# Changes to a nanobody modelled against a DUF4440 protein

The target is a DUF4440 domain-containing protein from Actinomycetota, possibly a single domain of it: MGEPDRDAALLIAEQRLQEAQRNGDVAELDRLLDDRLVAIGPDGTRFSKADDLEGYRSGGSVVDELTQESLESLVVGTTGVTFVVCRVTGRFGGVPLTARLRYTRTWAFGADVGWRIVAAQLTVVG

The starting nanobody, numbered sequentially along its chain, is: QVQLQESGGGLVQAGGSLRLSCAKSGRTSRINLVGWFRQAPGKEREFVAAILFIFDATNYADSVKGRFTILRDKGMNTAYLQMNSLEPEDTAVYYCAASTGLFGTLEGMEFWGQGTQVTVSS

All structures and outcomes here are computed, and none has been tested experimentally.

(1) Together, Ala57Thr, Leu102Pro and Thr105Asn are predicted to improve binding over the starting design, and the variant becomes the incumbent. In CDR2, Thr57 turns a marginal contact into packing on target Leu97 and a hydrogen bond to the target's Pro96 backbone. In CDR3, Pro102 keeps target Phe47 and trades Thr45 for Asp51, while Asn105 only grazes target Gly93. Binder Leu106 gains a backbone hydrogen bond with that glycine, although binder Arg30 loses its bonds to target Asp43 and Thr45. No single change can be credited.

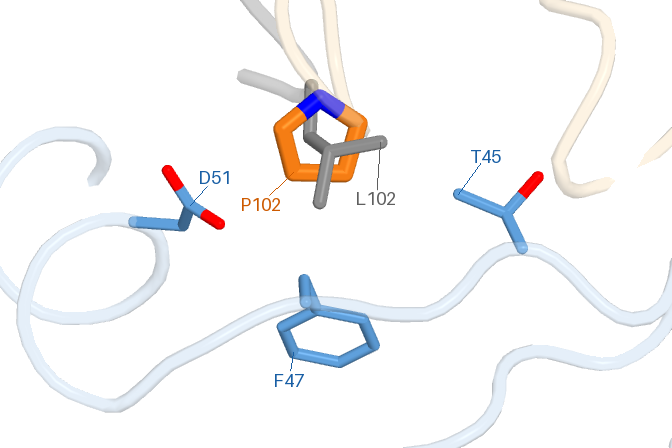
Leu102Pro beside target Thr45, Phe47 and Asp51, with the old side chain gray, the new one orange and target residues blue. Each close-up shows one of several predicted models, with close polar atoms joined by dashes; the text goes by what most predictions agree on, which may be fewer bonds.

(2) The variant with Leu52Tyr, Phe53Gly, Thr57Ala and Asn105Thr ranks far lower, and the calculation cannot place it reliably. Binder Leu52 had rested on target Phe92 and Val95, and alanine at 57 lacks threonine's hydroxyl, but these effects cannot be separated from the rest.

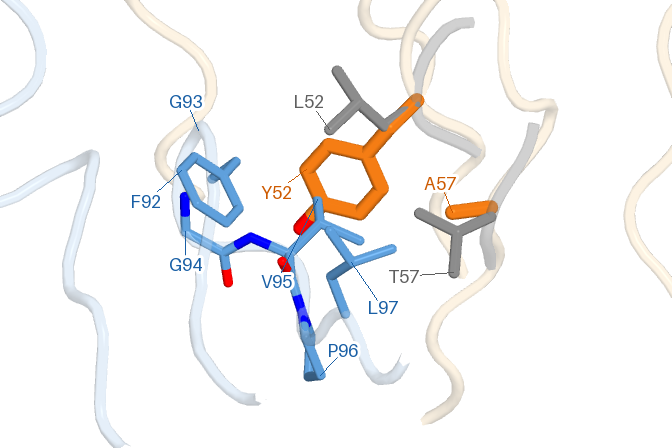
Leu52Tyr and Thr57Ala laid onto the earlier pose, near target Phe92, Val95, Pro96 and Leu97.

(3) Predicted affinity is much lower with Leu52Pro, Thr57Asn, Thr58Gly and Gly104Tyr. The nanobody docks differently: its Pro52 meets target Thr98 instead of Phe92 and Val95, its Asn57 hydrogen-bonds to target Glu65 and Thr89, and its Tyr104 lies along target Pro96 to Thr98. These new contacts apparently do not compensate for the former arrangement.

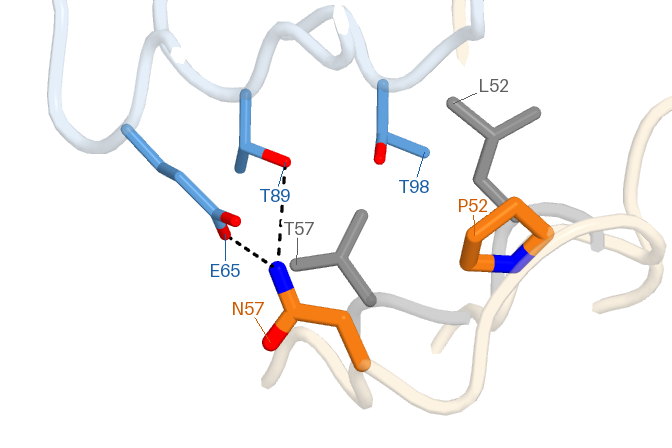
Thr57Asn and Leu52Pro with target Glu65, Thr89 and Thr98, the old binder laid onto the new pose.

(4) Gly104Pro is strongly disfavored by the calculation and leaves no dependable pose. The CDR3 glycine only brushes target Gly93, so its value may lie in backbone conformations that proline's ring forbids.

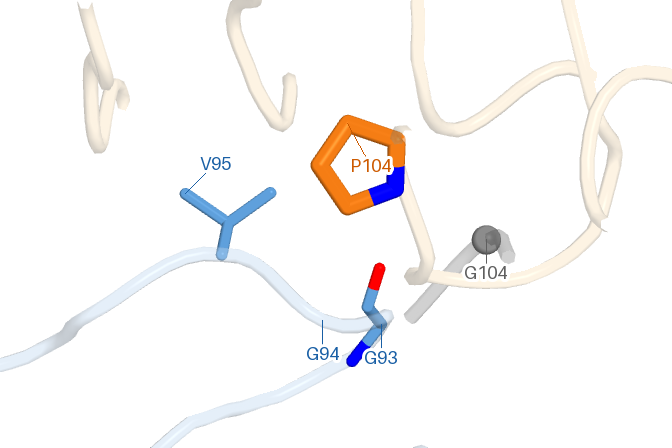
Gly104Pro laid onto the earlier pose, near target Gly93, Gly94 and Val95.

(5) Pro102Asp is predicted to impair binding severely, and the pose becomes uncertain. The proline packs against target Phe47 and Asp51. A carboxylate probably suits neither, offering little nonpolar surface to the ring and repelling the like charge.

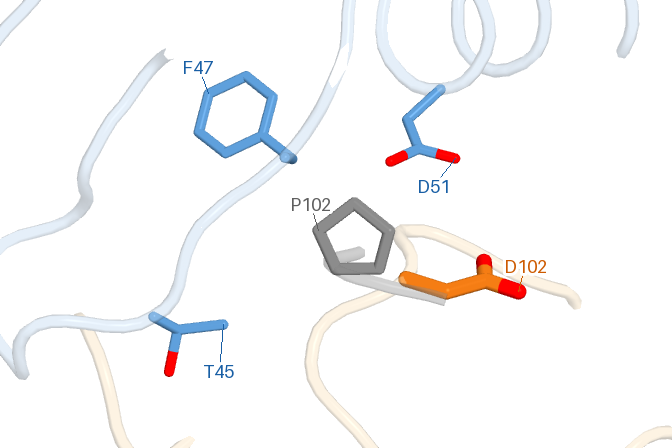
Pro102Asp with target Thr45, Phe47 and Asp51.

(6) Combining Leu52Tyr, Ile54Met and Gly104Pro gives a variant that ranks far lower and has no well-defined placement. In the incumbent, Ile54 of CDR2 covers target Gly41, Asp43, Thr45 and Phe47. Gly104Pro alone has the same effect, so little can be concluded about the CDR2 changes.

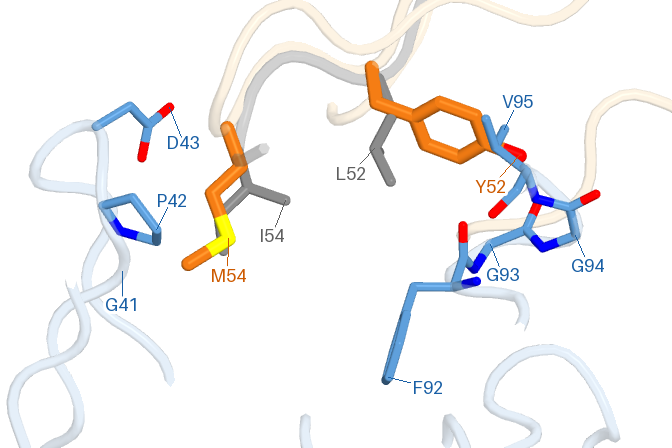
Ile54Met and Leu52Tyr laid onto the earlier pose, near target Gly41 to Asp43 and Phe92 to Val95.

(7) Asn105Thr, a return to the starting residue, lowers predicted affinity sharply, and no trustworthy pose emerges. The asparagine scarcely reaches target Gly93, so contacts do not explain the result. It may support the CDR3 shape in this sequence context.

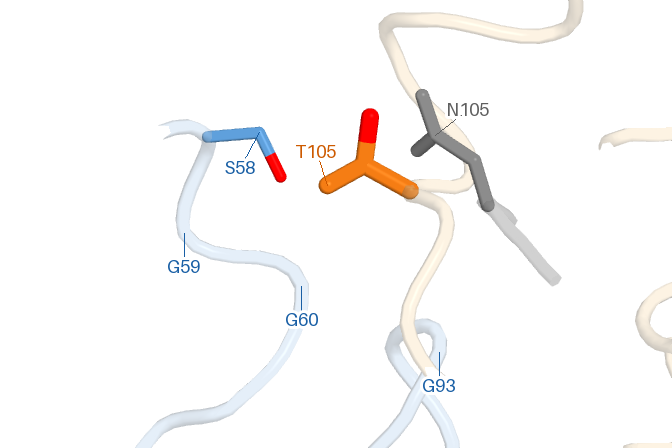
Asn105Thr with target Ser58, Gly59, Gly60 and Gly93.

(8) The calculation strongly disfavors Leu52Tyr, Ile54Met and Leu106Val together, and cannot settle on a complex. Binder Leu106 had bonded to target Gly93 through its backbone. Valine, branched close to the backbone, might disturb that geometry, but it is not tested alone.

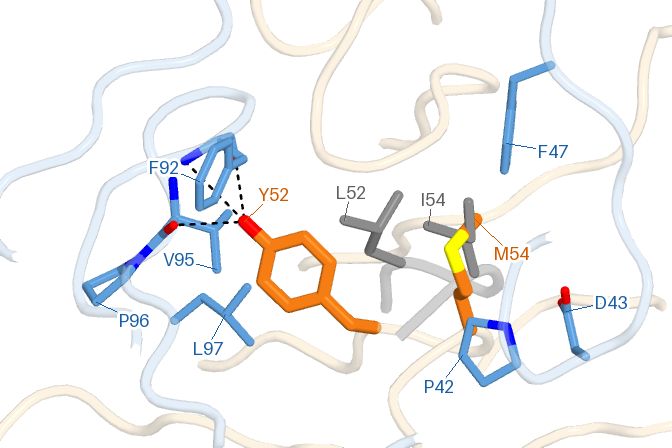
Ile54Met and Leu52Tyr with target Pro42, Asp43, Phe47, Phe92 and Val95 to Leu97.

(9) Gly101Lys ranks higher and is carried forward into the new incumbent. The CDR3 glycine had no persistent contact, whereas the lysine just reaches target Glu54, and binder Thr57 adds packing on target Val95. No salt bridge appears, but a positive charge near this acidic part of the target plausibly helps.

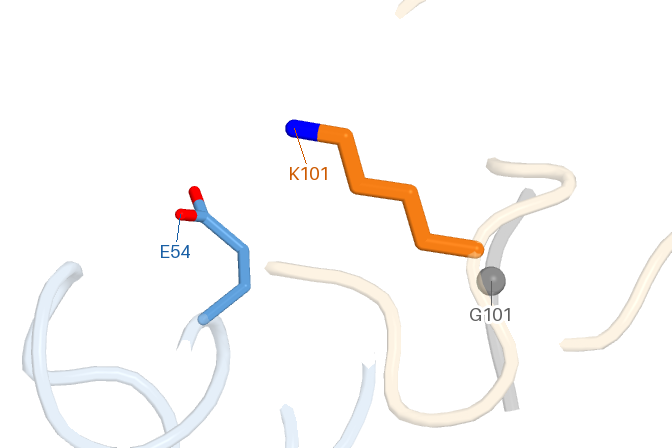
Gly101Lys with target Glu54.

(10) With Phe53Val, Ile54Phe, Phe55Trp and Pro102Arg, predicted affinity is lower. Binder Phe54 keeps target Gly41 and Phe47 and adds Pro42, but gives up Asp43 and Thr45. Binder Trp55 retains target Phe92, Leu97 and Leu101, exchanging Pro42 for Val124. Arg102 forms a salt bridge with target Asp43 and hydrogen bonds to Thr45 and the Arg46 backbone, while binder Thr57 loses its bond to target Pro96. The bulkier side chains may shift the fit of CDR2 more than the new bonds can offset.

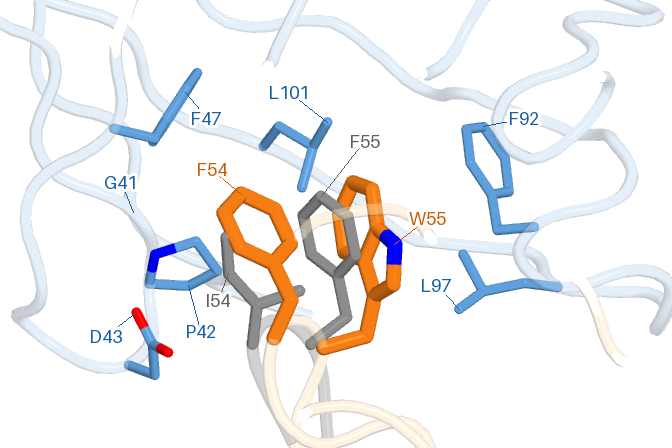
Phe55Trp and Ile54Phe with target Gly41 to Asp43, Phe47, Phe92, Leu97 and Leu101.

(11) Arg30Asn, Ile54His, Asn59Tyr and Asn105His are jointly predicted to impair binding greatly, leaving the docking unresolved. In the incumbent, Arg30 of CDR1 again forms a salt bridge with target Asp43, which neutral asparagine cannot do. The variant also makes binder position 54 more polar and replaces the asparagine resting on target Pro96. Any of these, or the change at 105, could contribute.

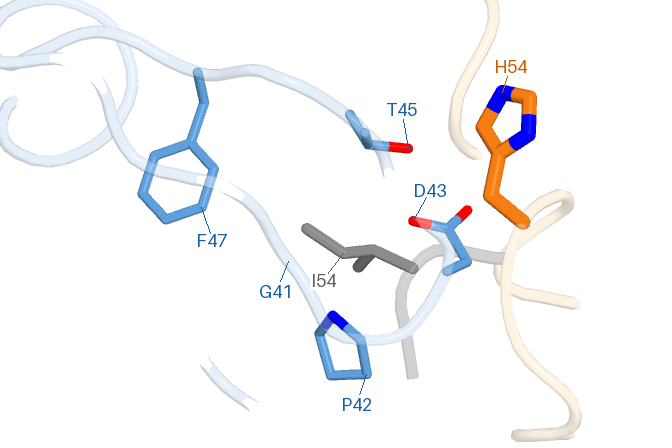
Ile54His laid onto the earlier pose, near target Gly41 to Asp43, Thr45 and Phe47.

(12) A variant carrying Asn32Asp, Ile54Lys and Gly104Val ranks far lower, with no reliable pose. Binder Asn32 had only skimmed target Thr45. Lysine brings a charge where isoleucine lay on target Phe47, and valine restricts the CDR3 backbone. Either could be costly, though neither is isolated.

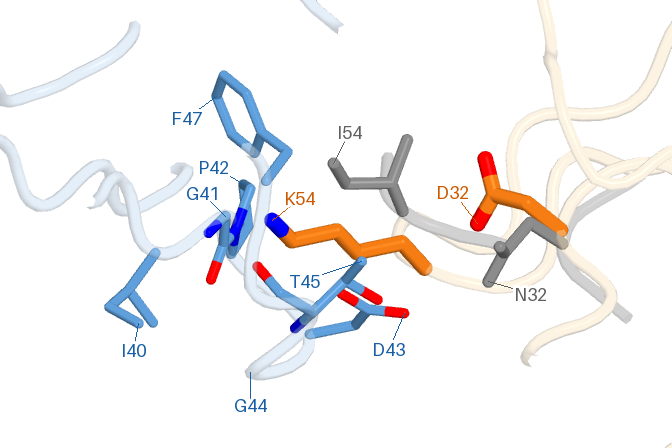
Ile54Lys and Asn32Asp laid onto the earlier pose, near target Ile40 to Thr45 and Phe47.

(13) On its own, Ile54Met is disfavored by the calculation. Methionine keeps the isoleucine's contacts with target Gly41, Asp43, Thr45 and Phe47 and adds Pro42, so lost contacts are not the explanation. Its more flexible chain may fit less snugly among these neighbors.

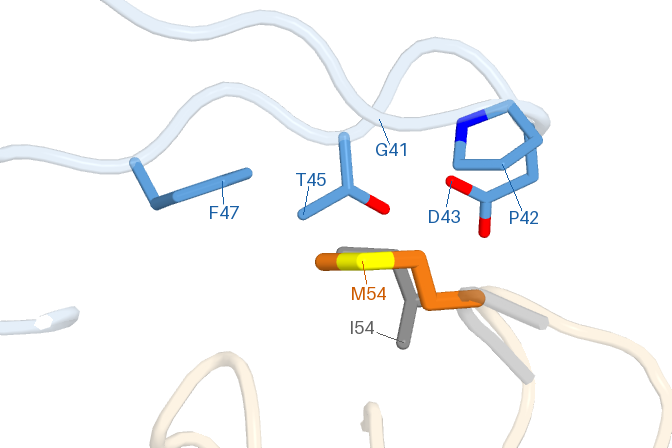
Ile54Met with target Gly41, Pro42, Asp43, Thr45 and Phe47.

(14) Predicted affinity is far lower for Phe53Leu, Ile54Ala, Phe103Pro and Leu106Thr, and the complex is poorly defined. In the incumbent, binder Ile54 and Phe103 both pack on target Phe47, and binder Leu106 on target Val95. Shrinking all three probably removes too much nonpolar surface. Proline might also disrupt the backbone hydrogen bond between binder position 103 and target Gly93.

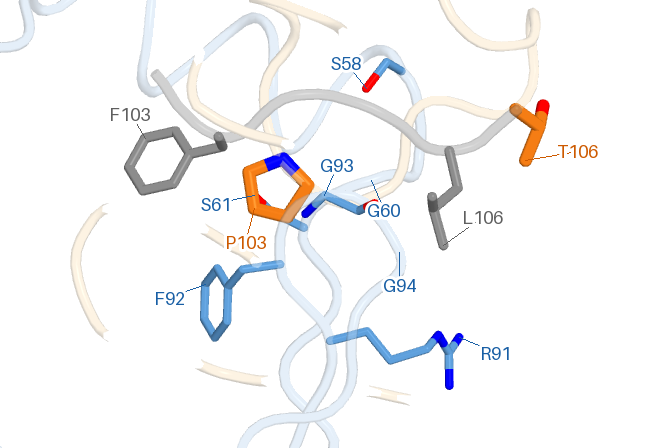
Phe103Pro and Leu106Thr laid onto the earlier pose, near target Ser58, Gly60, Ser61 and Arg91 to Gly94.

(15) Thr57Ala, Lys101Ala and Asn105Ala together rank far lower. Binder position 57 loses its hydrogen bond and packing along target Val95 to Leu97, position 101 no longer reaches target Glu54, and position 105 only grazes target Gly60. Binder Arg72 gains a salt bridge with target Asp43, evidently without making up the difference. The result agrees with the single changes favoring Lys101 and Asn105, but does not isolate Thr57.

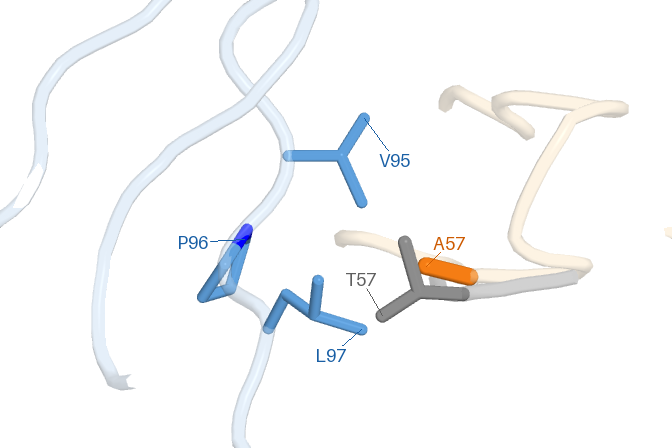
Thr57Ala with target Val95, Pro96 and Leu97.

(16) Ser29Val, Asn32His, Leu52Tyr and Ile54Met are favored by the calculation, and this variant becomes the incumbent. In CDR1, Val29 makes no lasting contact, but His32 packs on target Thr45. In CDR2, Tyr52 adds target Gly93 to Phe92 and Val95, and Met54 adds target Pro42. Binder Arg30 gains a hydrogen bond to the target's Asp43 backbone and binder Phe55 reaches target Leu122, while binder Thr57 loses its hold on target Val95 to Leu97. Met54 ranks lower alone, and Tyr52 with Met54 appears in the much lower-ranked variants 6 and 8, so their value seems to depend on the surrounding sequence.

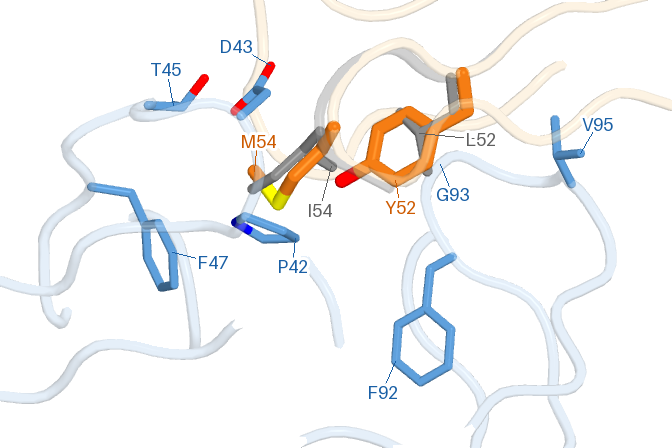
Ile54Met and Leu52Tyr with target Pro42, Asp43, Thr45, Phe47, Phe92, Gly93 and Val95.

Variant 16 is the best design overall. It ranks far higher than the start, has a confidently predicted interface, and combines the changes from variants 1, 9 and 16.

Its sequence is: QVQLQESGGGLVQAGGSLRLSCAKSGRTVRIHLVGWFRQAPGKEREFVAAIYFMFDTTNYADSVKGRFTILRDKGMNTAYLQMNSLEPEDTAVYYCAASTKPFGNLEGMEFWGQGTQVTVSS

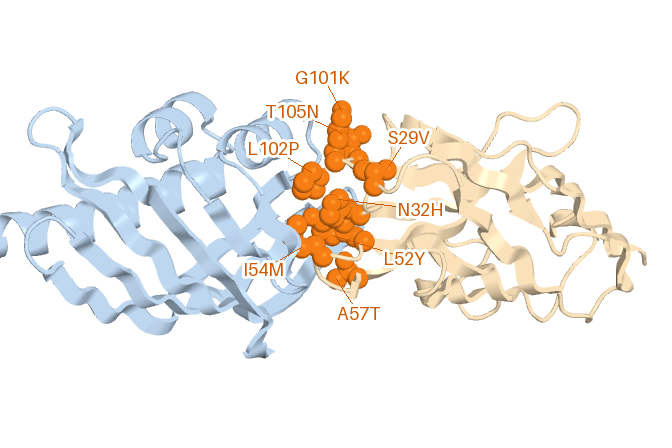
The final complex, with the target pale blue, the binder pale orange and side chains that differ from the start as orange spheres.

The predictions favor a binder that covers two largely nonpolar regions of this target. Around target Phe92, Val95, Leu97 and Leu101, they favor large hydrophobic side chains: phenylalanine at binder position 55 and leucine or tyrosine at 52. From target Gly41 to Phe47, they favor an aliphatic residue at binder position 54, with proline at 102 and phenylalanine at 103 against the target's Phe47 ring. Isoleucine is preferred at 54 in the one direct comparison, although methionine serves alongside His32 and Tyr52.

At the margins, the favored designs place binder Arg30 at target Asp43, His32 on target Thr45, and Lys101 near target Glu54. They also retain binder Gly104 and Asn105, the latter finally hydrogen-bonded to the target's Ser58 backbone. The clearest changes to avoid, each strongly disfavored alone, are aspartate at binder position 102, proline at 104 and threonine at 105. Polar or very small residues at 54 are also suspect, though seen only in combinations, and extra contacts do not by themselves raise predicted affinity.